Student: A phenylalanine sits on one of the strands that form this site, in a DUF1508 domain-containing protein from Burkholderia.

The target is: MSALQESFEPSLHVFEQDGGWQWALTVKRASGVGVKVVAFSHQGFAHEADAQAAGQRARTDYVDAVAA

The starting minibinder is: SNYRVVIVIMKPKTIDDGHKEGERLVKEEGADAVAIIMIAKAANGKYNLLVDVILPSGKSVLEGVIAPSKKDVPKALKEAIDLAPELAEELLSQ

A model of the two together, with the target as the first chain:
Amino acid sequence: MSALQESFEPSLHVFEQDGGWQWALTVKRASGVGVKVVAFSHQGFAHEADAQAAGQRARTDYVDAVAA
Amino acid sequence: SNYRVVIVIMKPKTIDDGHKEGERLVKEEGADAVAIIMIAKAANGKYNLLVDVILPSGKSVLEGVIAPSKKDVPKALKEAIDLAPELAEELLSQ
Repeated sequence: MSALQESFEPSLHVFEQDGGWQWALTVKRASGVGVKVVAFSHQGFAHEADAQAAGQRARTDYVDAVAA
Repeated sequence: SNYRVVIVIMKPKTIDDGHKEGERLVKEEGADAVAIIMIAKAANGKYNLLVDVILPSGKSVLEGVIAPSKKDVPKALKEAIDLAPELAEELLSQ
């Protein structure tokens, strides 16, 4: 269960660019050095905490959608 | 045989802004694909190098390379630049 969940659960990245905060969700590639971006914010956030909270909700939604 | 991929590094306010610029550039340049590399500092001190590859058709793929610290950014950038034509080739072959 945990190993399967981790296999489908994306990593959450919260980052700042040009004075705004954003988030992205990534999953590992089968091979190579990169990661696939499976979702990302479509707006900037004024605070890191706001981007973090939105990203966590998106990660939950992503996991729920994959499980369905 | 080989595809012409134009690579641009930028720091847009949002990923969508970078993508829109990529859509504009791929047509302006007459290229087979454009790769927009977006560099940003993450909350945990790591750096995200997002690689958005866009075709004239509008098909696209978004991947990333994560640098553990600022000093690793040059290596990660080289990896992102090398990844771009691989992604373009995969996307064009679909």

Tutor: That is target Phe15. Every structure and outcome here is a model's prediction, not an experimental result.

Student: Is a design with binder edits L62M, E63R and I66V predicted to bind better, worse or the same as the start?

Tutor: Far worse. Originally, on the binder's fourth strand, Leu62 rests against target Val37 and Phe40, Glu63 forms a salt bridge with target Arg29, and Ile66 meets target His13. The variant has no reliable placement, and no single edit can be blamed.

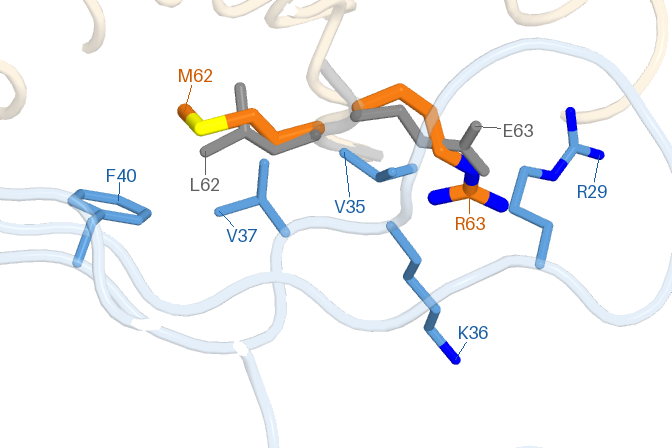
E63R and L62M, with old side chains gray, new ones orange, and target residues including Arg29, Val37 and Phe40 blue. The close-ups each come from a single predicted structure, whose polar contacts are dashed; the text follows the consensus of the predictions, so the two can differ.

Student: Is D16S a predicted gain in affinity?

Tutor: No, a large loss. Asp16, in the binder's first helix, hydrogen-bonds to target His42. Serine may be too short to substitute, and the modelled complex becomes uncertain.

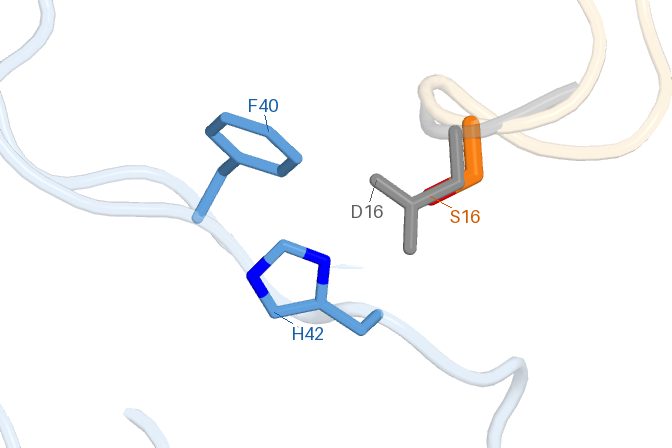
D16S beside target Phe40 and His42.

Student: Is K13Y likely to strengthen binding?

Tutor: No, it probably weakens it. In this binder loop, tyrosine keeps lysine's contacts with target Asp18 and Gln22 and adds target Gly20 and Gly44. The contacts don't explain the decline.

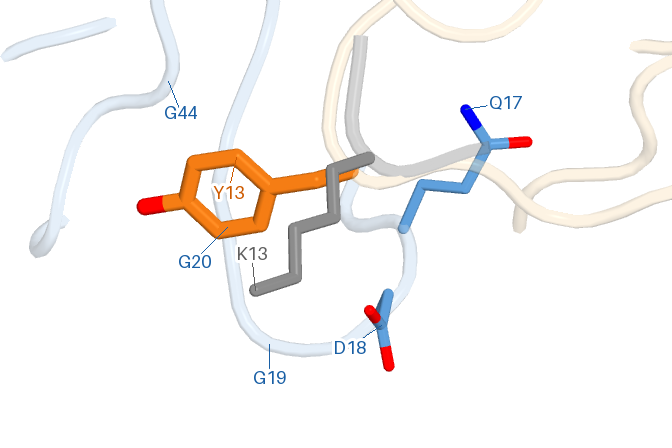
K13Y with target Asp18, Gly20 and Gly44.

Student: How does predicted binding with K11E compare with the running best, still the start?

Tutor: Far worse. Binder loop residue Lys11 lies against target Gln17, while glutamate leaves no dependable pose. Repulsion from the target's neighboring Glu16 and Asp18 is one possibility.

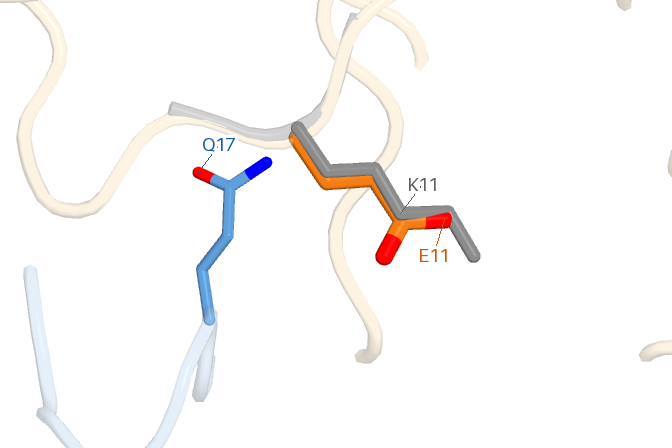
K11E beside target Gln17.

Student: Does D16L raise predicted affinity?

Tutor: No, it falls sharply, and the binder's placement is unclear. Leucine cannot make aspartate's hydrogen bond to target His42, which may matter in this particular background.

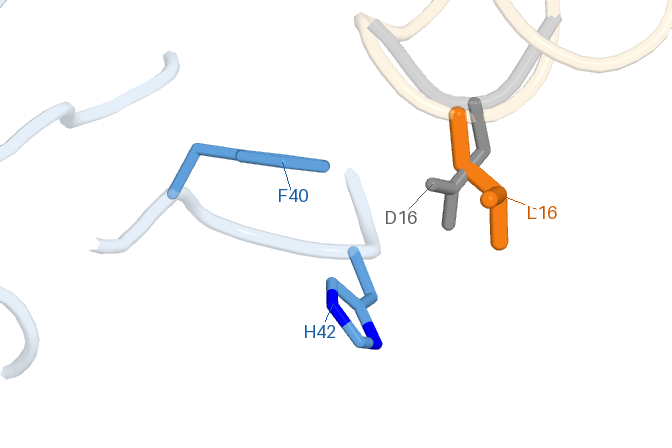
D16L with target Phe40 and His42.

Student: Are L50I, L62F and E90G likely to strengthen binding?

Tutor: No, they probably weaken it greatly. Binder Leu50 grazes target Phe15, binder Leu62 meets target Val37 and Phe40, and binder Glu90 pairs with target Arg29. Glycine cannot keep that salt bridge, but without a credible pose the cause stays open.

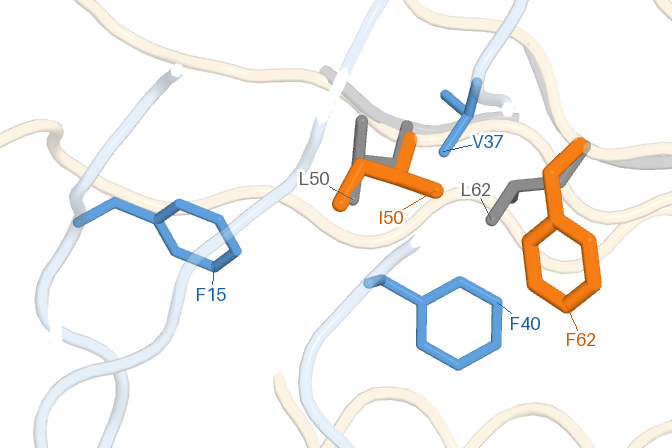
L62F and L50I with target Phe15, Val37 and Phe40.

Student: Is the E63F design expected to bind better, worse or the same?

Tutor: Far better, and it becomes the running best. Phenylalanine gives up the salt bridge to target Arg29 but still lies against Arg29, Val35 and Lys36. The ring plausibly suits the valine and the hydrocarbon stems of those charged residues. Binder Leu50 also settles against target Phe15.

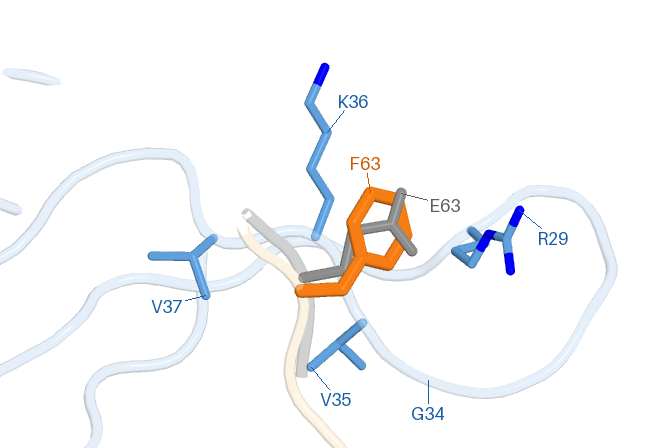
E63F with target Arg29, Val35 and Lys36.

Student: Does adding I15T improve computed affinity?

Tutor: No, it is about unchanged. In the binder's first helix, threonine keeps isoleucine's contact with target Phe40 and adds hydrogen bonds to target Gln17. Nearby loop contacts are traded, perhaps offsetting any gain.

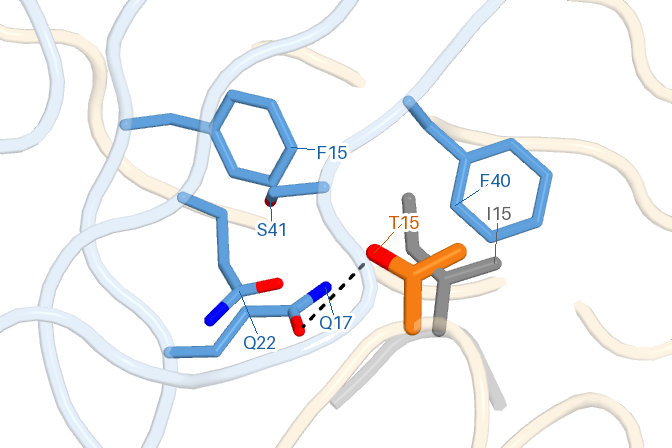
I15T with target Gln17 and Phe40.

Student: Is P12T likely to strengthen binding?

Tutor: No, probably neutral. The binder's loop proline only brushes target Gln17. Threonine gains a backbone hydrogen bond there without evident benefit.

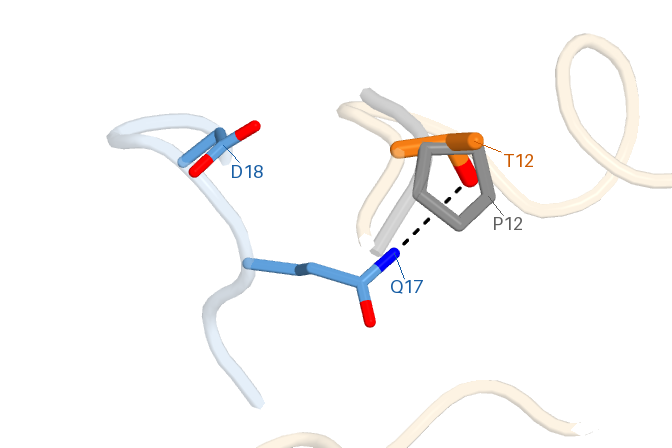
P12T beside target Gln17 and Asp18.

Student: How is a design with A40L, Y47W and N48T predicted to compare?

Tutor: Better, so all three carry forward. On the binder's second strand, Leu40 keeps alanine's contact with target Phe15 but loses target Gln17. On its third, Thr48 meets that ring, which asparagine only skims, while position 47 still has no steady contact. Fuller coverage of the ring may help, though no edit is isolated.

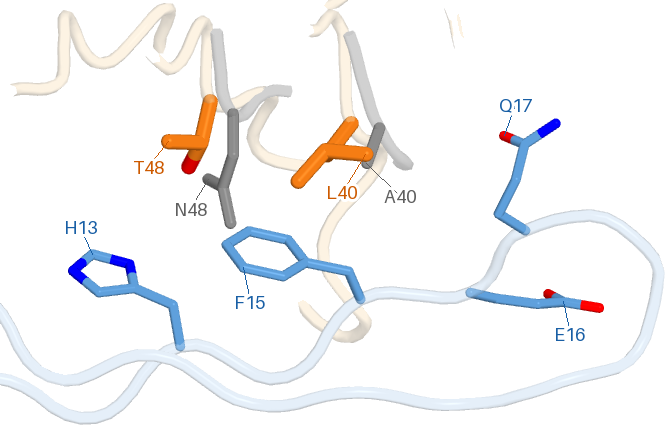
A40L and N48T with target His13, Phe15 and Gln17.

Student: Do I15L, G64T and L83Y bring a predicted affinity gain?

Tutor: No, a large loss. Beforehand, binder Ile15 touches target Phe40, binder Gly64 pairs backbones with target Val35, and binder Leu83 grazes target Arg29 and Val33. Afterwards there is no trustworthy complex to interpret.

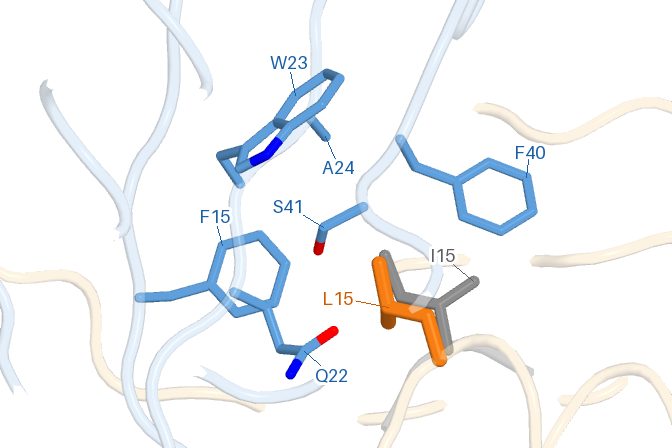
I15L with target Phe15, Gln22 and Phe40.

Student: Are I15V, V65T and E86H likely to strengthen binding?

Tutor: No, they probably weaken it severely. Valine shortens the side chain facing target Phe40, threonine adds polarity near target Val33, and binder Glu86 has no steady contact to lose. The pose is too uncertain to assign blame.

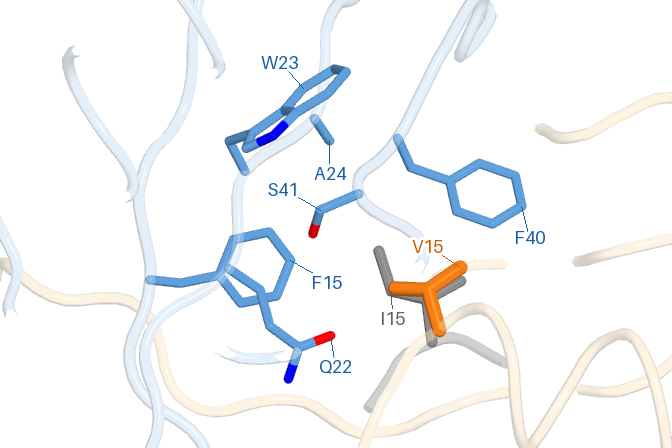
I15V with target Gln22 and Phe40.

Student: Is predicted binding with K11S, I15Q and T48V better, worse or the same?

Tutor: About the same. Serine loses lysine's faint touch on target Gln17, glutamine still reaches target Phe40, and binder position 48 switches from target Phe15 to His13. The running best stays.

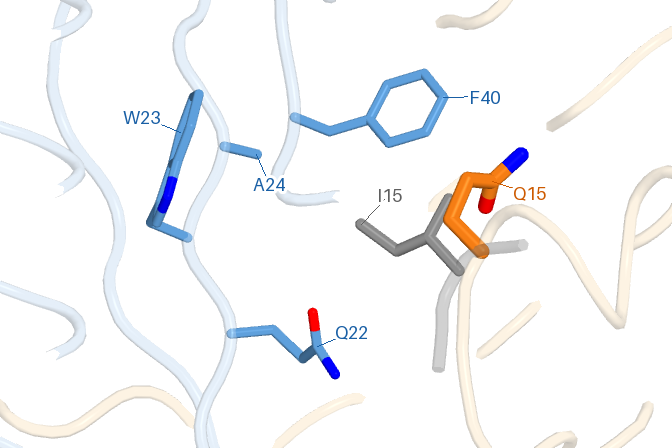
I15Q with target Gln22 and Phe40.

Student: Do K46E, T48N and G64I raise modelled affinity?

Tutor: Yes, and this becomes the running best. Binder Ile64 keeps glycine's backbone bond to target Val35 and adds packing against target His13, Thr26 and Val37, plausibly filling empty space. The restored binder Asn48 hydrogen-bonds to target His13 and still meets Phe15, while binder position 46 makes no steady contact. The gain belongs to the set.

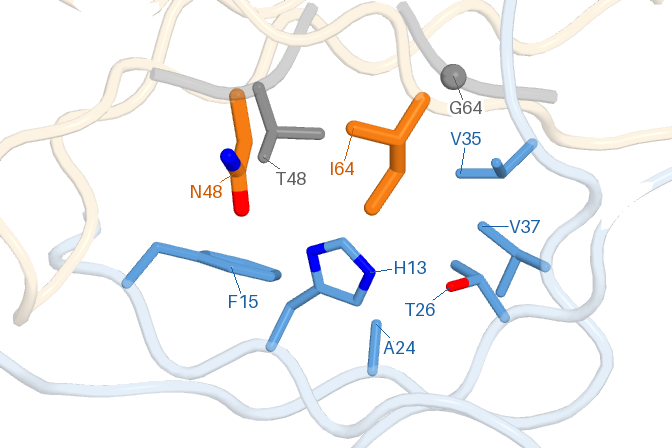
G64I and T48N with target His13, Phe15, Thr26 and Val37.

Student: Is A42I likely to strengthen binding?

Tutor: No, it probably weakens it. This second-strand alanine only skims target Val14 and Phe15. Isoleucine presses on the ring, but binder Ala43 loses its packing against target Val14, suggesting that bulk disturbs the neighboring fit.

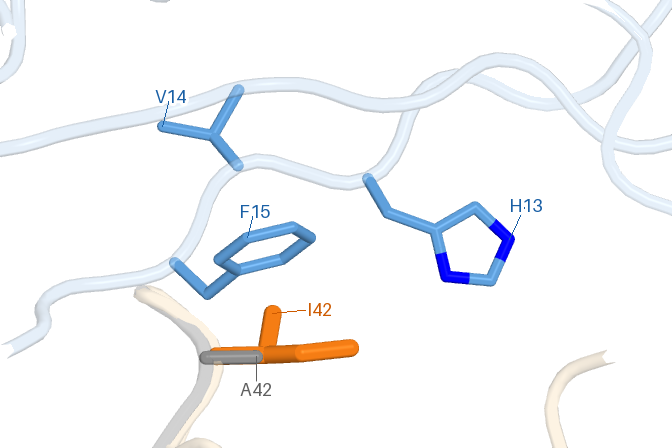
A42I beside target Val14 and Phe15.

Student: Is A43G expected to bind better, worse or the same?

Tutor: About the same. Glycine loses this loop alanine's packing against target Val14, Trp21 and Glu48 but keeps the backbone bond to Val14. The methyl group seems dispensable.

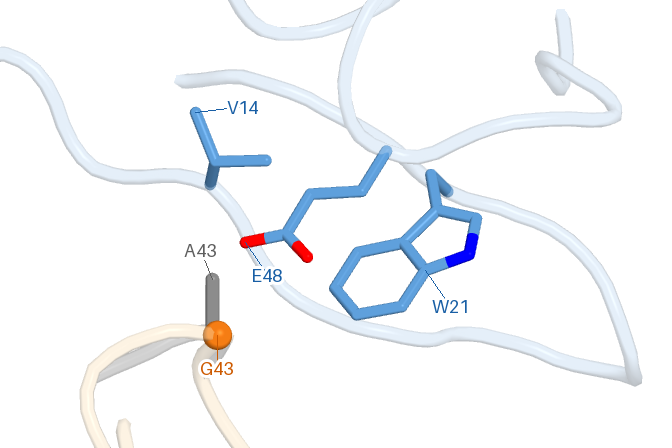
A43G with target Val14, Trp21 and Glu48.

Student: Do A42W, V65L and E86D improve predicted affinity?

Tutor: No, it drops steeply. Tryptophan reaches target His13, Val14 and Phe15, yet binder Ala43, Leu50 and Ile66 each lose a contact. Leucine keeps valine's contact with target Val33, and binder position 86 remains unengaged. Crowding at binder position 42 would fit A42I too, though this design doesn't isolate it.

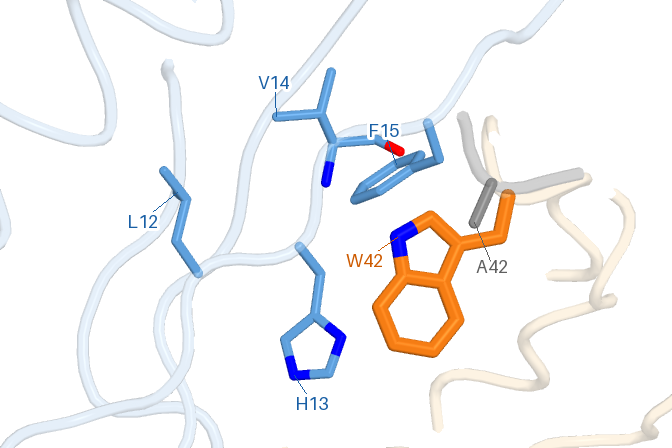
A42W with target His13, Val14 and Phe15.

Student: Are D16L, L40R and A43R likely to strengthen binding?

Tutor: No, probably neutral. Leucine loses the hydrogen bond to target His42. Binder Arg40 adds one to target Gln17, and binder Arg43 adds a salt bridge to target Glu48 and a hydrogen bond to Gln52. These may compensate, or this background may tolerate D16L better than the start does.

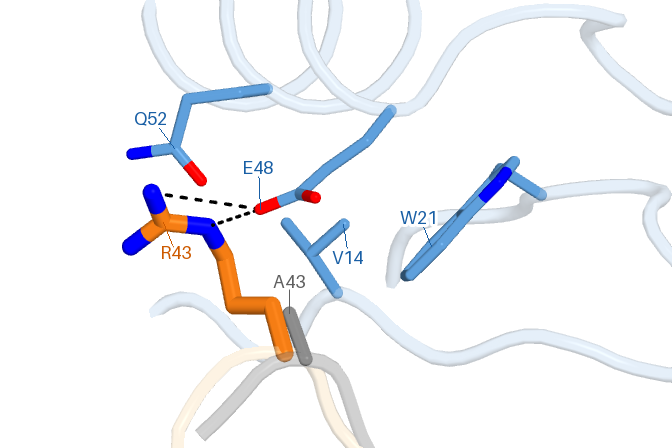
A43R with target Trp21, Glu48 and Gln52.

Student: How does predicted binding with L40N compare with the running best?

Tutor: About the same. Asparagine keeps leucine's contact with target Phe15 but not Gln17, and binder Asn48 loses its bond to target His13. A hydrophobic side chain seems optional here.

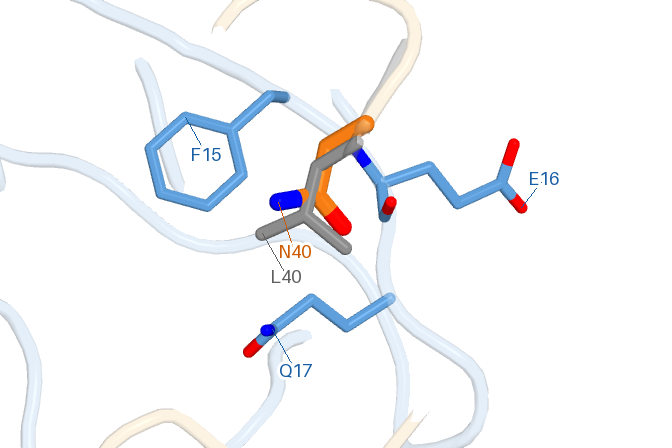
L40N with target Phe15 and Gln17.

Student: Which design is best overall?

Tutor: The one carrying A40L, K46E, Y47W, E63F and G64I, with position 48 back to asparagine. It is predicted to bind far better than the start, with a confidently modelled interface.

Its sequence is: SNYRVVIVIMKPKTIDDGHKEGERLVKEEGADAVAIIMILKAANGEWNLLVDVILPSGKSVLFIVIAPSKKDVPKALKEAIDLAPELAEELLSQ

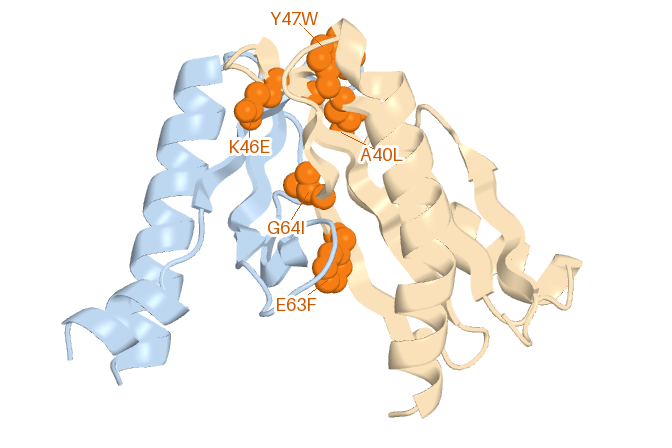
The final complex, with the target pale blue, the binder pale orange and side chains that differ from the start as orange spheres.

Student: What does this target want from a binder?

Tutor: The predictions favor backbone pairing along two target strands: binder Lys41 and Ala43 with target Glu16 and Val14, and binder Leu62 and Ile64 with target Val37 and Val35.

Among side chains, the clearest preference is phenylalanine over glutamate at binder position 63, even at the cost of a salt bridge. Hydrophobic Leu62 and Ile64 flank it, though their support comes only from combined edits. Binder positions 15, 40, 48 and 50 surround target Phe15, and the first three accept some polar side chains.

The predictions also favor keeping binder Asp16 beside target His42 and keeping binder position 42 small. They disfavor glutamate at binder position 11 and tyrosine at 13, and extra contacts alone are no assurance of a better design.